# Design review: a minibinder for a euryarchaeal leucine-responsive regulatory protein

The binder covers a mixed surface on the leucine-responsive regulatory protein from Euryarchaeota: a largely hydrophobic helical patch bearing a lysine, a strand with backbone available for hydrogen bonds, and loops carrying nonpolar and basic side chains.

Target sequence: MDEIDDAILRELQKDGRMSMAELGSMLGIAPSTVFKRIEKLKNAGILERFTIVINQKCFEHTLVAFLNVRVHPDGKPEVEEFMRSLPSILELYEVLEPGDFFVKVRVQNISELKRSVLVPLSGLPGVRDIQTIISVRKVKEQT

Starting binder, 64 residues: GNLIFYGIEFDADELADFTEYLAENEGEDSVERNLEALRQEDDEEAQEILEIMEEALERWRRRQ

The predicted pose of the binder on its target:
């Protein structure tokens, strides 16, 4: 990935609706070259998809929690797949310590956290334990 | 009635149930750390939440 590819990605991160012509004009290259570079980035899996950034004030009354989920080695793929499927899980990381997974969850209230996330997750045979961290105030969150 | 802490609503019965769930499944030491954090808050609603959670933890302990 070279300087042109980096520039294309940075501009698309600022405005994902930029045209090939606009990118080409900005970077001093032909729109057809921009198209070819974007296709390469897609085929390489570097440019995965376009998405939106939502103003977090629309979630201001939701509860955010973080989980440390420890798993038995044999059950790890099943637990990971289950967590991938939960819409309330926003971020899922495999971590070294206090491992094995660190998870960001957003729900409407603590009853939903228990019912829709904690109980089902703890019921999986592969889960050894869960440690729950309740976030009470979102001081900063940046995409 | 509901309690509001940092803009998040907490129902007293749900909070008590959740506290007992945490004690049972994550351990009472985990609950005590949350209680200590609440004790440090200079906020009336935090102290009401603390009272509900303390009572719930005590009920859980008596059942052990």
């Amino acid at each position: 990935m070279d300087e042109i590819d980096d520039a294309i990605l940075r501009e698309l991160q600022k405005d994902g609706r930029m045209s090939m012509a606009e990118l080409g004009s900005m970077l001093g290259i032909a729109p057809s070259t921009v198209f070819k570079r974007i296709e390469k980035l897609k085929n390489a899996g570097i440019l995965e998809r376009f998405t939106i950034v939502i103003n977090q004030k629309c979630f201001e009354h939701t509860l955010v929690a973080f989980l440390n989920v420890r798993v038995h080695p044999d059950g790890k793929p099943e637990v990971e797949e289950f967590m991938r499927s939960l819409p309330s899980i926003l971020e899922l990381y495999e971590v070294l310590e206090p491992g094995d997974f660190f998870v960001k969850v957003r729900v409407q209230n603590i009853s939903e956290l228990k019912r829709s996330v904690l109980v089902p997750l703890s019921g999986l045979p592969g889960v050894r334990d869960i440690q729950t961290i309740i976030s009470v105030r979102k001081v900063k969150e940046q995409t | 009635g509901n309690l509001i802490f940092y803009g998040i609503e907490f129902d007293a019965d749900e909070l008590a149930d959740f506290t007992e769930y945490l004690a049972e499944n994550e351990g009472e030491d985990s609950v005590e750390r949350n209680l200590e954090a609440l004790r440090q808050e200079d906020d009336e609603e935090a102290q009401e939440i603390l009272e509900i959670m303390e009572e719930a933890l005590e009920r859980w302990r008596r059942r052990q």

Every structure here is a computed model of the complex, and every binding outcome is a prediction from such models, not a measurement.

At the start, the binder's first helix lays Phe18 and Tyr21 on the helical patch and reaches the target strand with Glu26. Binder residues 5 to 8 meet the target around His61, Leu63 and Val136. Each step changes the incumbent, the best design so far.

## Step 1: S30I/Q47R

Per the model, binding after S30I/Q47R moves sharply downward relative to the starting design. Neither Ser30 in the binder's second helix nor Gln47 in its third has a steady hold on the target, and the variant cannot be placed reliably. The contacts do not explain the loss, and the starting design stays.

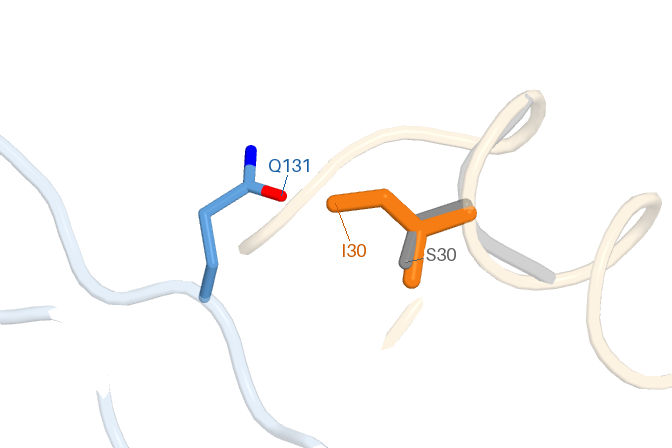
S30I near target Gln131, with the variant overlaid on the earlier pose, the old side chain gray, the new one orange and target residues blue. These views use one predicted model apiece and draw its polar contacts as dashes; the text counts only contacts that most of the models share.

## Step 2: Y6F/E14K

Predicted binding strength for Y6F/E14K seems far lower than for the incumbent. The binder's loop residue Tyr6 rests on target Val136 and Arg137, and first-helix Glu14 on target Ile110 and Ser111. The variant has no dependable pose and is dropped. A new positive charge near target Lys114 may be unwelcome, though the missing tyrosine hydroxyl could also matter.

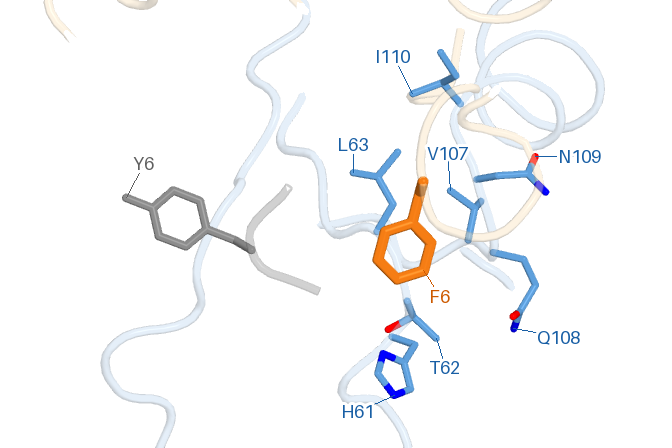
Y6F overlaid on the earlier pose, with target residues including His61, Leu63 and Ile110.

## Step 3: Y6D/S30I

By the model's reckoning, Y6D/S30I is a stronger binder than the incumbent. Binder Asp6 gives up target Val136, keeps Arg137 and hydrogen-bonds to the Lys138 backbone. An acid plausibly suits this basic loop. Binder Ile30 lies against target Gln131, where serine had no steady contact.

Elsewhere, binder Asn34 gains a hydrogen bond to the target's Thr132 backbone, Phe10 reaches target Leu63, and Ile8 trades target Val136 for Thr62. Both changes carry forward. Since S30I also appears in step 1, it does not guarantee a gain.

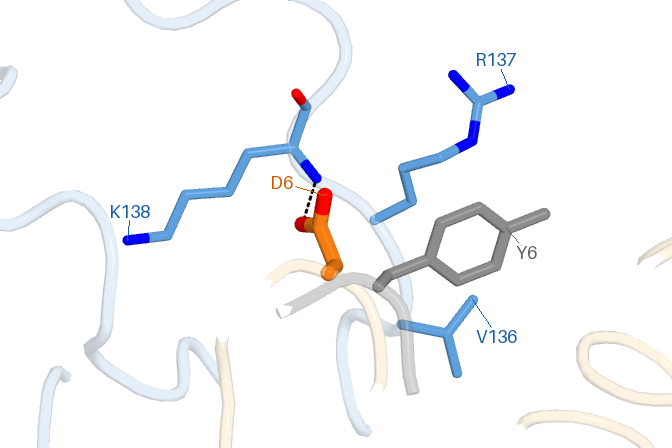
Y6D beside target Val136, Arg137 and Lys138.

## Step 4: F5E/N34Y

If you make F5E/N34Y in this binder, predicted binding goes down steeply. In the incumbent, first-strand Phe5 covers target Val136, and second-helix Asn34 hydrogen-bonds to the target backbone at Thr132 and Ile134. The variant finds no convincing placement. Glutamate may spoil a nonpolar contact, and tyrosine may be too bulky to reproduce the amide's bonds. Neither is kept.

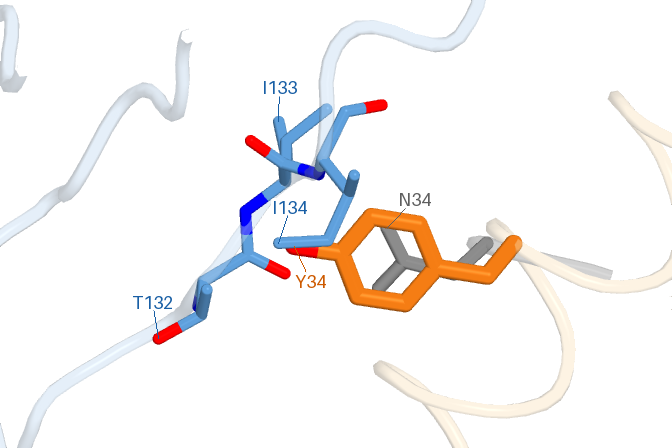
N34Y overlaid on the earlier pose, beside target Thr132, Ile133 and Ile134.

## Step 5: F18W/N34Q

The modelled binding outlook for F18W/N34Q is likely negative, by a wide margin. Binder Phe18 sits among target Ile110, Leu113, Lys114, Leu118 and Ile134, while binder Asn34 holds the target strand. Both replacements are larger and could upset that fit, but the variant's pose is too uncertain to tell. The incumbent stands.

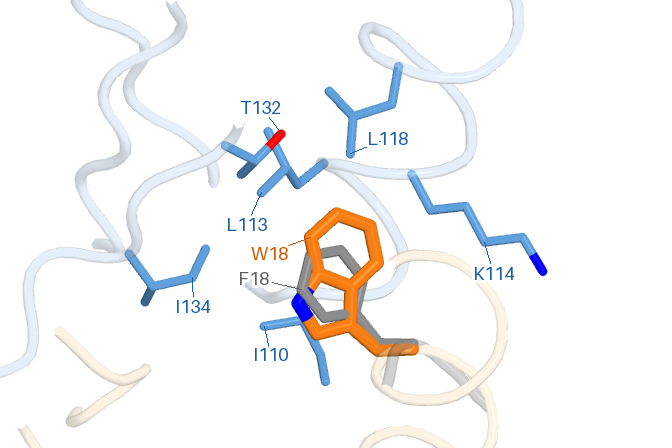
F18W overlaid on the earlier pose, among target Ile110, Leu113, Lys114, Leu118, Thr132 and Ile134.

## Step 6: I8V/E26Q

Per the model, binding after I8V/E26Q moves upward relative to the incumbent. Val8, in the binder's second strand, keeps target Thr62 and Leu63 with a smaller side chain. Binder Gln26 loses glutamate's packing against target Thr132, but retains the hydrogen bonds to it and the contacts with Ile130 and Gln131.

A neutral amide may cost less to bury than a carboxylate, though such similar contacts leave the gain largely unexplained. Both changes carry forward.

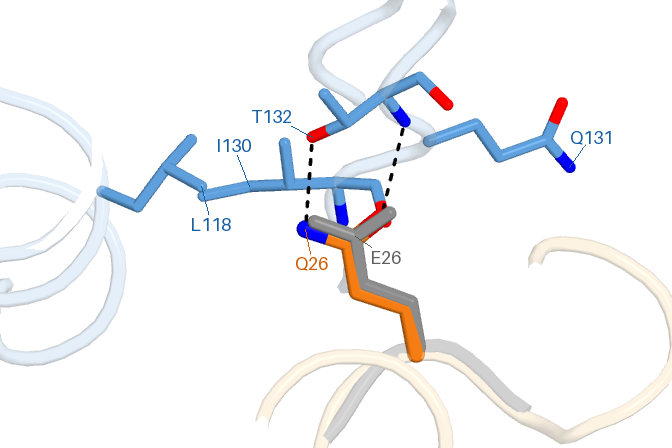
E26Q with target Leu118, Ile130, Gln131 and Thr132.

## Step 7: V8T/L38A

Computed binding strength for V8T/L38A seems lower than for the incumbent. Binder Thr8 stays against target Leu63 and now hydrogen-bonds to the Thr62 backbone. In the second helix, Ala38 only grazes target Val136, which leucine covered, and binder Glu14 loses target Ser111. The lost nonpolar packing probably outweighs the new bond. The pair is set aside.

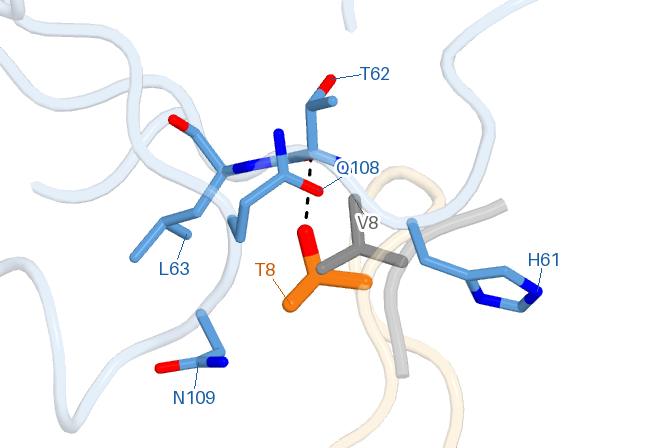
V8T with target His61, Thr62, Leu63, Gln108 and Asn109.

## Step 8: E14I/L15F

By the model's reckoning, E14I/L15F is a much weaker binder than the incumbent. The binder adopts a different pose, with position 14 leaving target Ser111 for Thr132 and Ile134. Binder Phe15 presses on target Ile110, which leucine only brushed. Extra hydrophobic surface on the first helix may encourage a poorer arrangement, and neither change is retained.

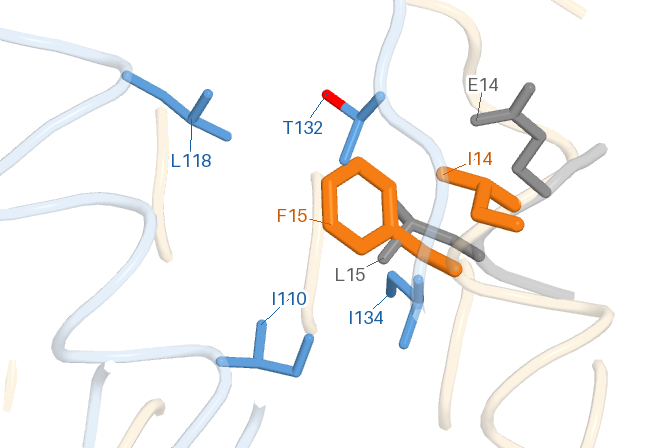
E14I/L15F with the old binder overlaid on the new pose, beside target Ile110, Leu118, Thr132 and Ile134.

## Step 9: F18L/Q26E

Make F18L/Q26E in this binder and binding is expected to go down. Binder Leu18 reaches only target Ile110, giving up Leu113, Lys114, Leu118 and Ile134. Binder Glu26 keeps its hydrogen bonds and regains packing against target Thr132. An underfilled hydrophobic patch is the visible suspect, but the restored charge may contribute. The incumbent remains.

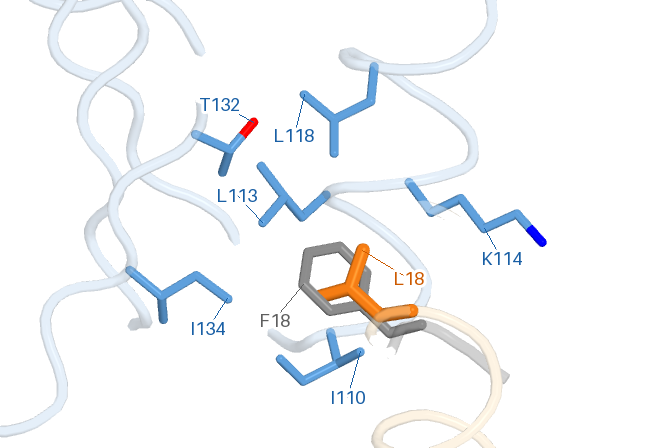
F18L among target Ile110, Leu113, Lys114, Leu118, Thr132 and Ile134.

## Step 10: D6Y/I30S

For D6Y/I30S, the predicted binding outlook is strongly negative. Binder Tyr6 returns to target Val136 and Arg137 without the bond to the Lys138 backbone. Binder Ser30 hydrogen-bonds to target Gln131, as does the backbone of binder Gln26. Meanwhile, binder Leu38 loses target Val136, and binder Glu41 loses its salt bridge to target Arg137. This reversal of step 3 supports keeping Asp6 and Ile30, without separating their contributions.

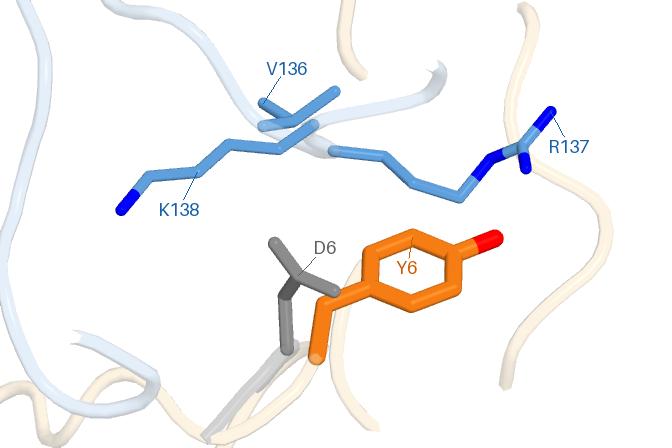
D6Y beside target Val136, Arg137 and Lys138.

## Step 11: L22V/R33M

Per the model, binding after L22V/R33M moves neither up nor down appreciably. In the binder's second helix, Met33 settles on target Ile133, whereas arginine only skimmed Gln131. First-helix Val22 loses leucine's faint contact with target Leu118 and Thr132, and binder Phe18 loses target Lys114. Gain and loss may cancel, and the incumbent stays.

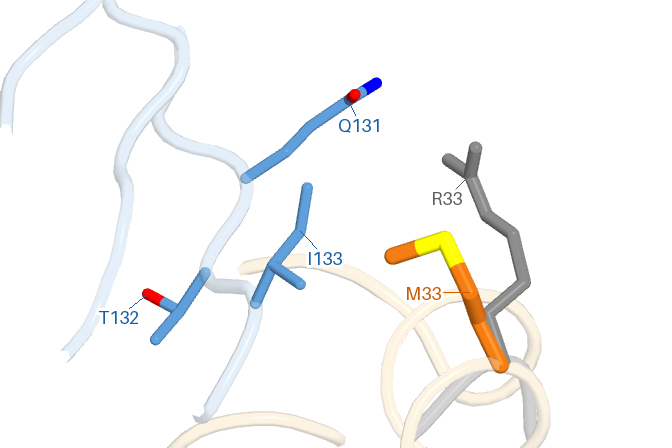
R33M beside target Gln131, Thr132 and Ile133.

## Step 12: F10Y/R33M

Predicted binding strength for F10Y/R33M seems higher than for the incumbent. Binder Met33 again meets target Ile133, a natural partner for a flexible nonpolar side chain. Second-strand Tyr10 keeps target Ile110 but leaves Leu63, and binder Asp6 gains a salt bridge to target Lys138. The difference from step 11 could reflect adding Tyr10, keeping Leu22, or both. The pair carries forward.

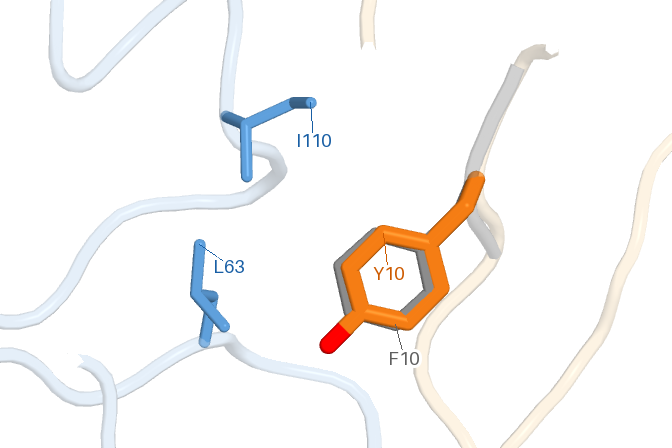
F10Y with target Leu63 and Ile110.

## Step 13: E14D/D17E

By the model's reckoning, E14D/D17E is about as good a binder as the incumbent. On the first helix, the shorter Asp14 keeps target Ile110 but loses Ser111, while Glu17 preserves the salt bridge to target Lys114. These positions appear to tolerate altered length when both stay acidic. The incumbent is unchanged.

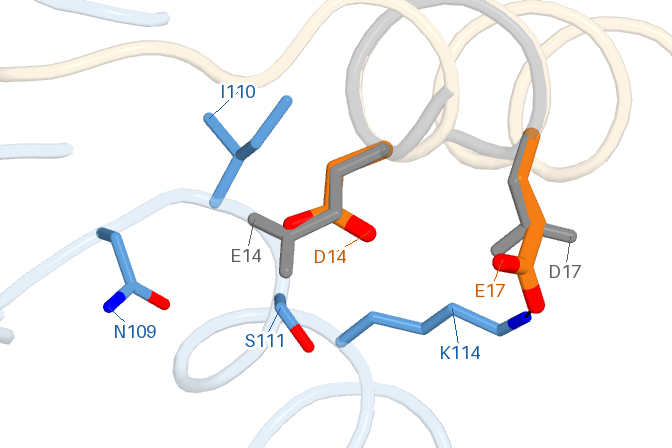
E14D/D17E with target Asn109, Ile110, Ser111 and Lys114.

## Step 14: L38T/E41R

If you make L38T/E41R, predicted binding roughly stays put. Binder Thr38 retains little of leucine's contact with target Val136. At binder loop position 41, arginine hydrogen-bonds to that valine's backbone, replacing glutamate's packing there and its salt bridge to target Arg137.

Binder Asp6 adds contact with target Val136 and a backbone hydrogen bond to Lys138, while binder Glu14 and Leu15 lose target Ile110. The exchanges seem to balance, and neither change is adopted.

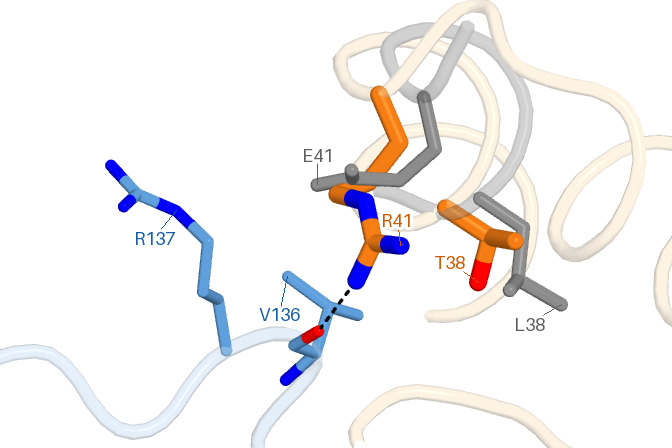
L38T/E41R beside target Val136 and Arg137.

## Step 15: G7N/F18W

The computed binding outlook for G7N/F18W is likely negative. The binder's loop residue Asn7 keeps glycine's backbone bond to target His61 and also leans on that residue. Binder Trp18 stays in the hydrophobic patch but trades target Lys114 for Thr132.

Hydrogen bonds appear to target Ser111 and the Ile130 backbone, and binder Ala37 replaces Glu41 against target Val136, but packing on target Thr62 and Ser111 is lost. The larger ring may be nudging its neighbours out of place. Both changes are dropped.

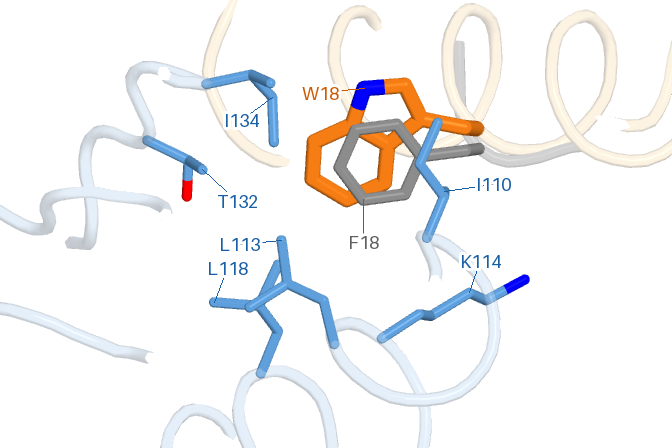
F18W among target Ile110, Leu113, Lys114, Leu118, Thr132 and Ile134.

## Step 16: Y10R/I30V

Per the model, binding after Y10R/I30V moves downward relative to the incumbent. Binder Arg10 loses target Ile110 and finds no steady partner, while Val30 still meets target Gln131. The pose shifts: binder Asp6 abandons target Arg137 and Lys138 for His61, and binder Ile4 moves onto target Leu63 and Lys138. The aromatic ring at position 10 may help seat this region, although it is not tested alone. The incumbent holds.

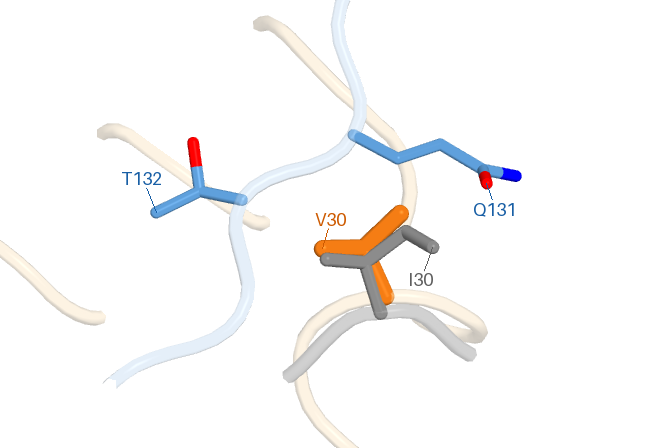
I30V beside target Gln131 and Thr132.

## Step 17: D17H/F18W

Modelled binding strength for D17H/F18W seems far lower than for the incumbent. Binder His17 forfeits the salt bridge to target Lys114, and Trp18 again leaves that lysine for target Thr132. Binder Glu14 gains a hydrogen bond to target Ser111, but Asp6 loses its bridge to target Lys138, Val8 loses target Thr62, and Tyr10 loses target Ile110. The steeper fall than in step 15 suggests that the acid at position 17 matters, though the variants also differ at position 7. Neither change is kept.

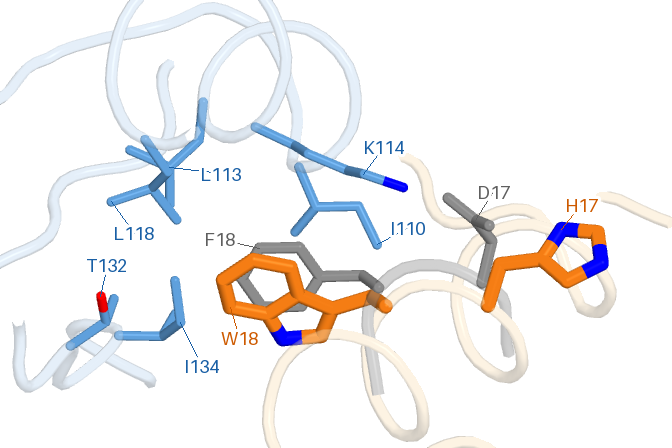
D17H/F18W with target Ile110, Leu113, Lys114, Leu118, Thr132 and Ile134.

## The resulting design: Y6D/I8V/F10Y/E26Q/S30I/R33M

The best design comes from step 12 and includes the changes from steps 3 and 6. It is predicted to bind far better than the start, with a confidently modelled interface.

Final sequence: GNLIFDGVEYDADELADFTEYLAENQGEDIVEMNLEALRQEDDEEAQEILEIMEEALERWRRRQ

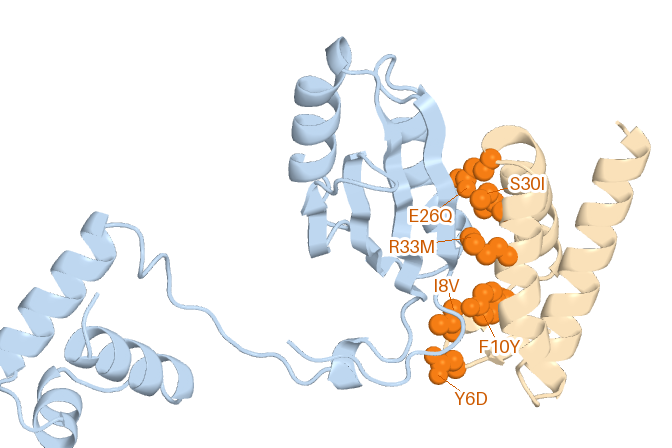
The whole final complex, with the target pale blue, the binder pale orange and side chains that differ from the start as orange spheres.

## What the predictions favor

On the target's helical patch, the predictions favor phenylalanine at binder position 18, an aromatic residue at 10 against target Ile110, and acids at 14 and 17, the latter pairing with target Lys114. Binder Tyr21, never varied, covers target Lys114, Leu118 and Val119 and hydrogen-bonds to Ser122.

Along the target strand, they favor amides that bond to the backbone, binder Gln26 and Asn34, with nonpolar Ile30 and Met33 against target Gln131 and Ile133. Around the loops, they favor binder Asp6 beside target Arg137 and Lys138, binder Phe5 and Leu38 on target Val136, and a compact binder Val8 on target Thr62 and Leu63. Positions 38 and 41 tolerate at least one joint substitution.

Because the changes come in pairs, these single-position preferences are inferences. The predictions argue against resizing binder Phe18, enlarging Asn34, putting charge at positions 5 or 10, and removing the acids at 6, 14 or 17. A new hydrogen bond is no assurance of better predicted binding when packing or a salt bridge is lost along with it.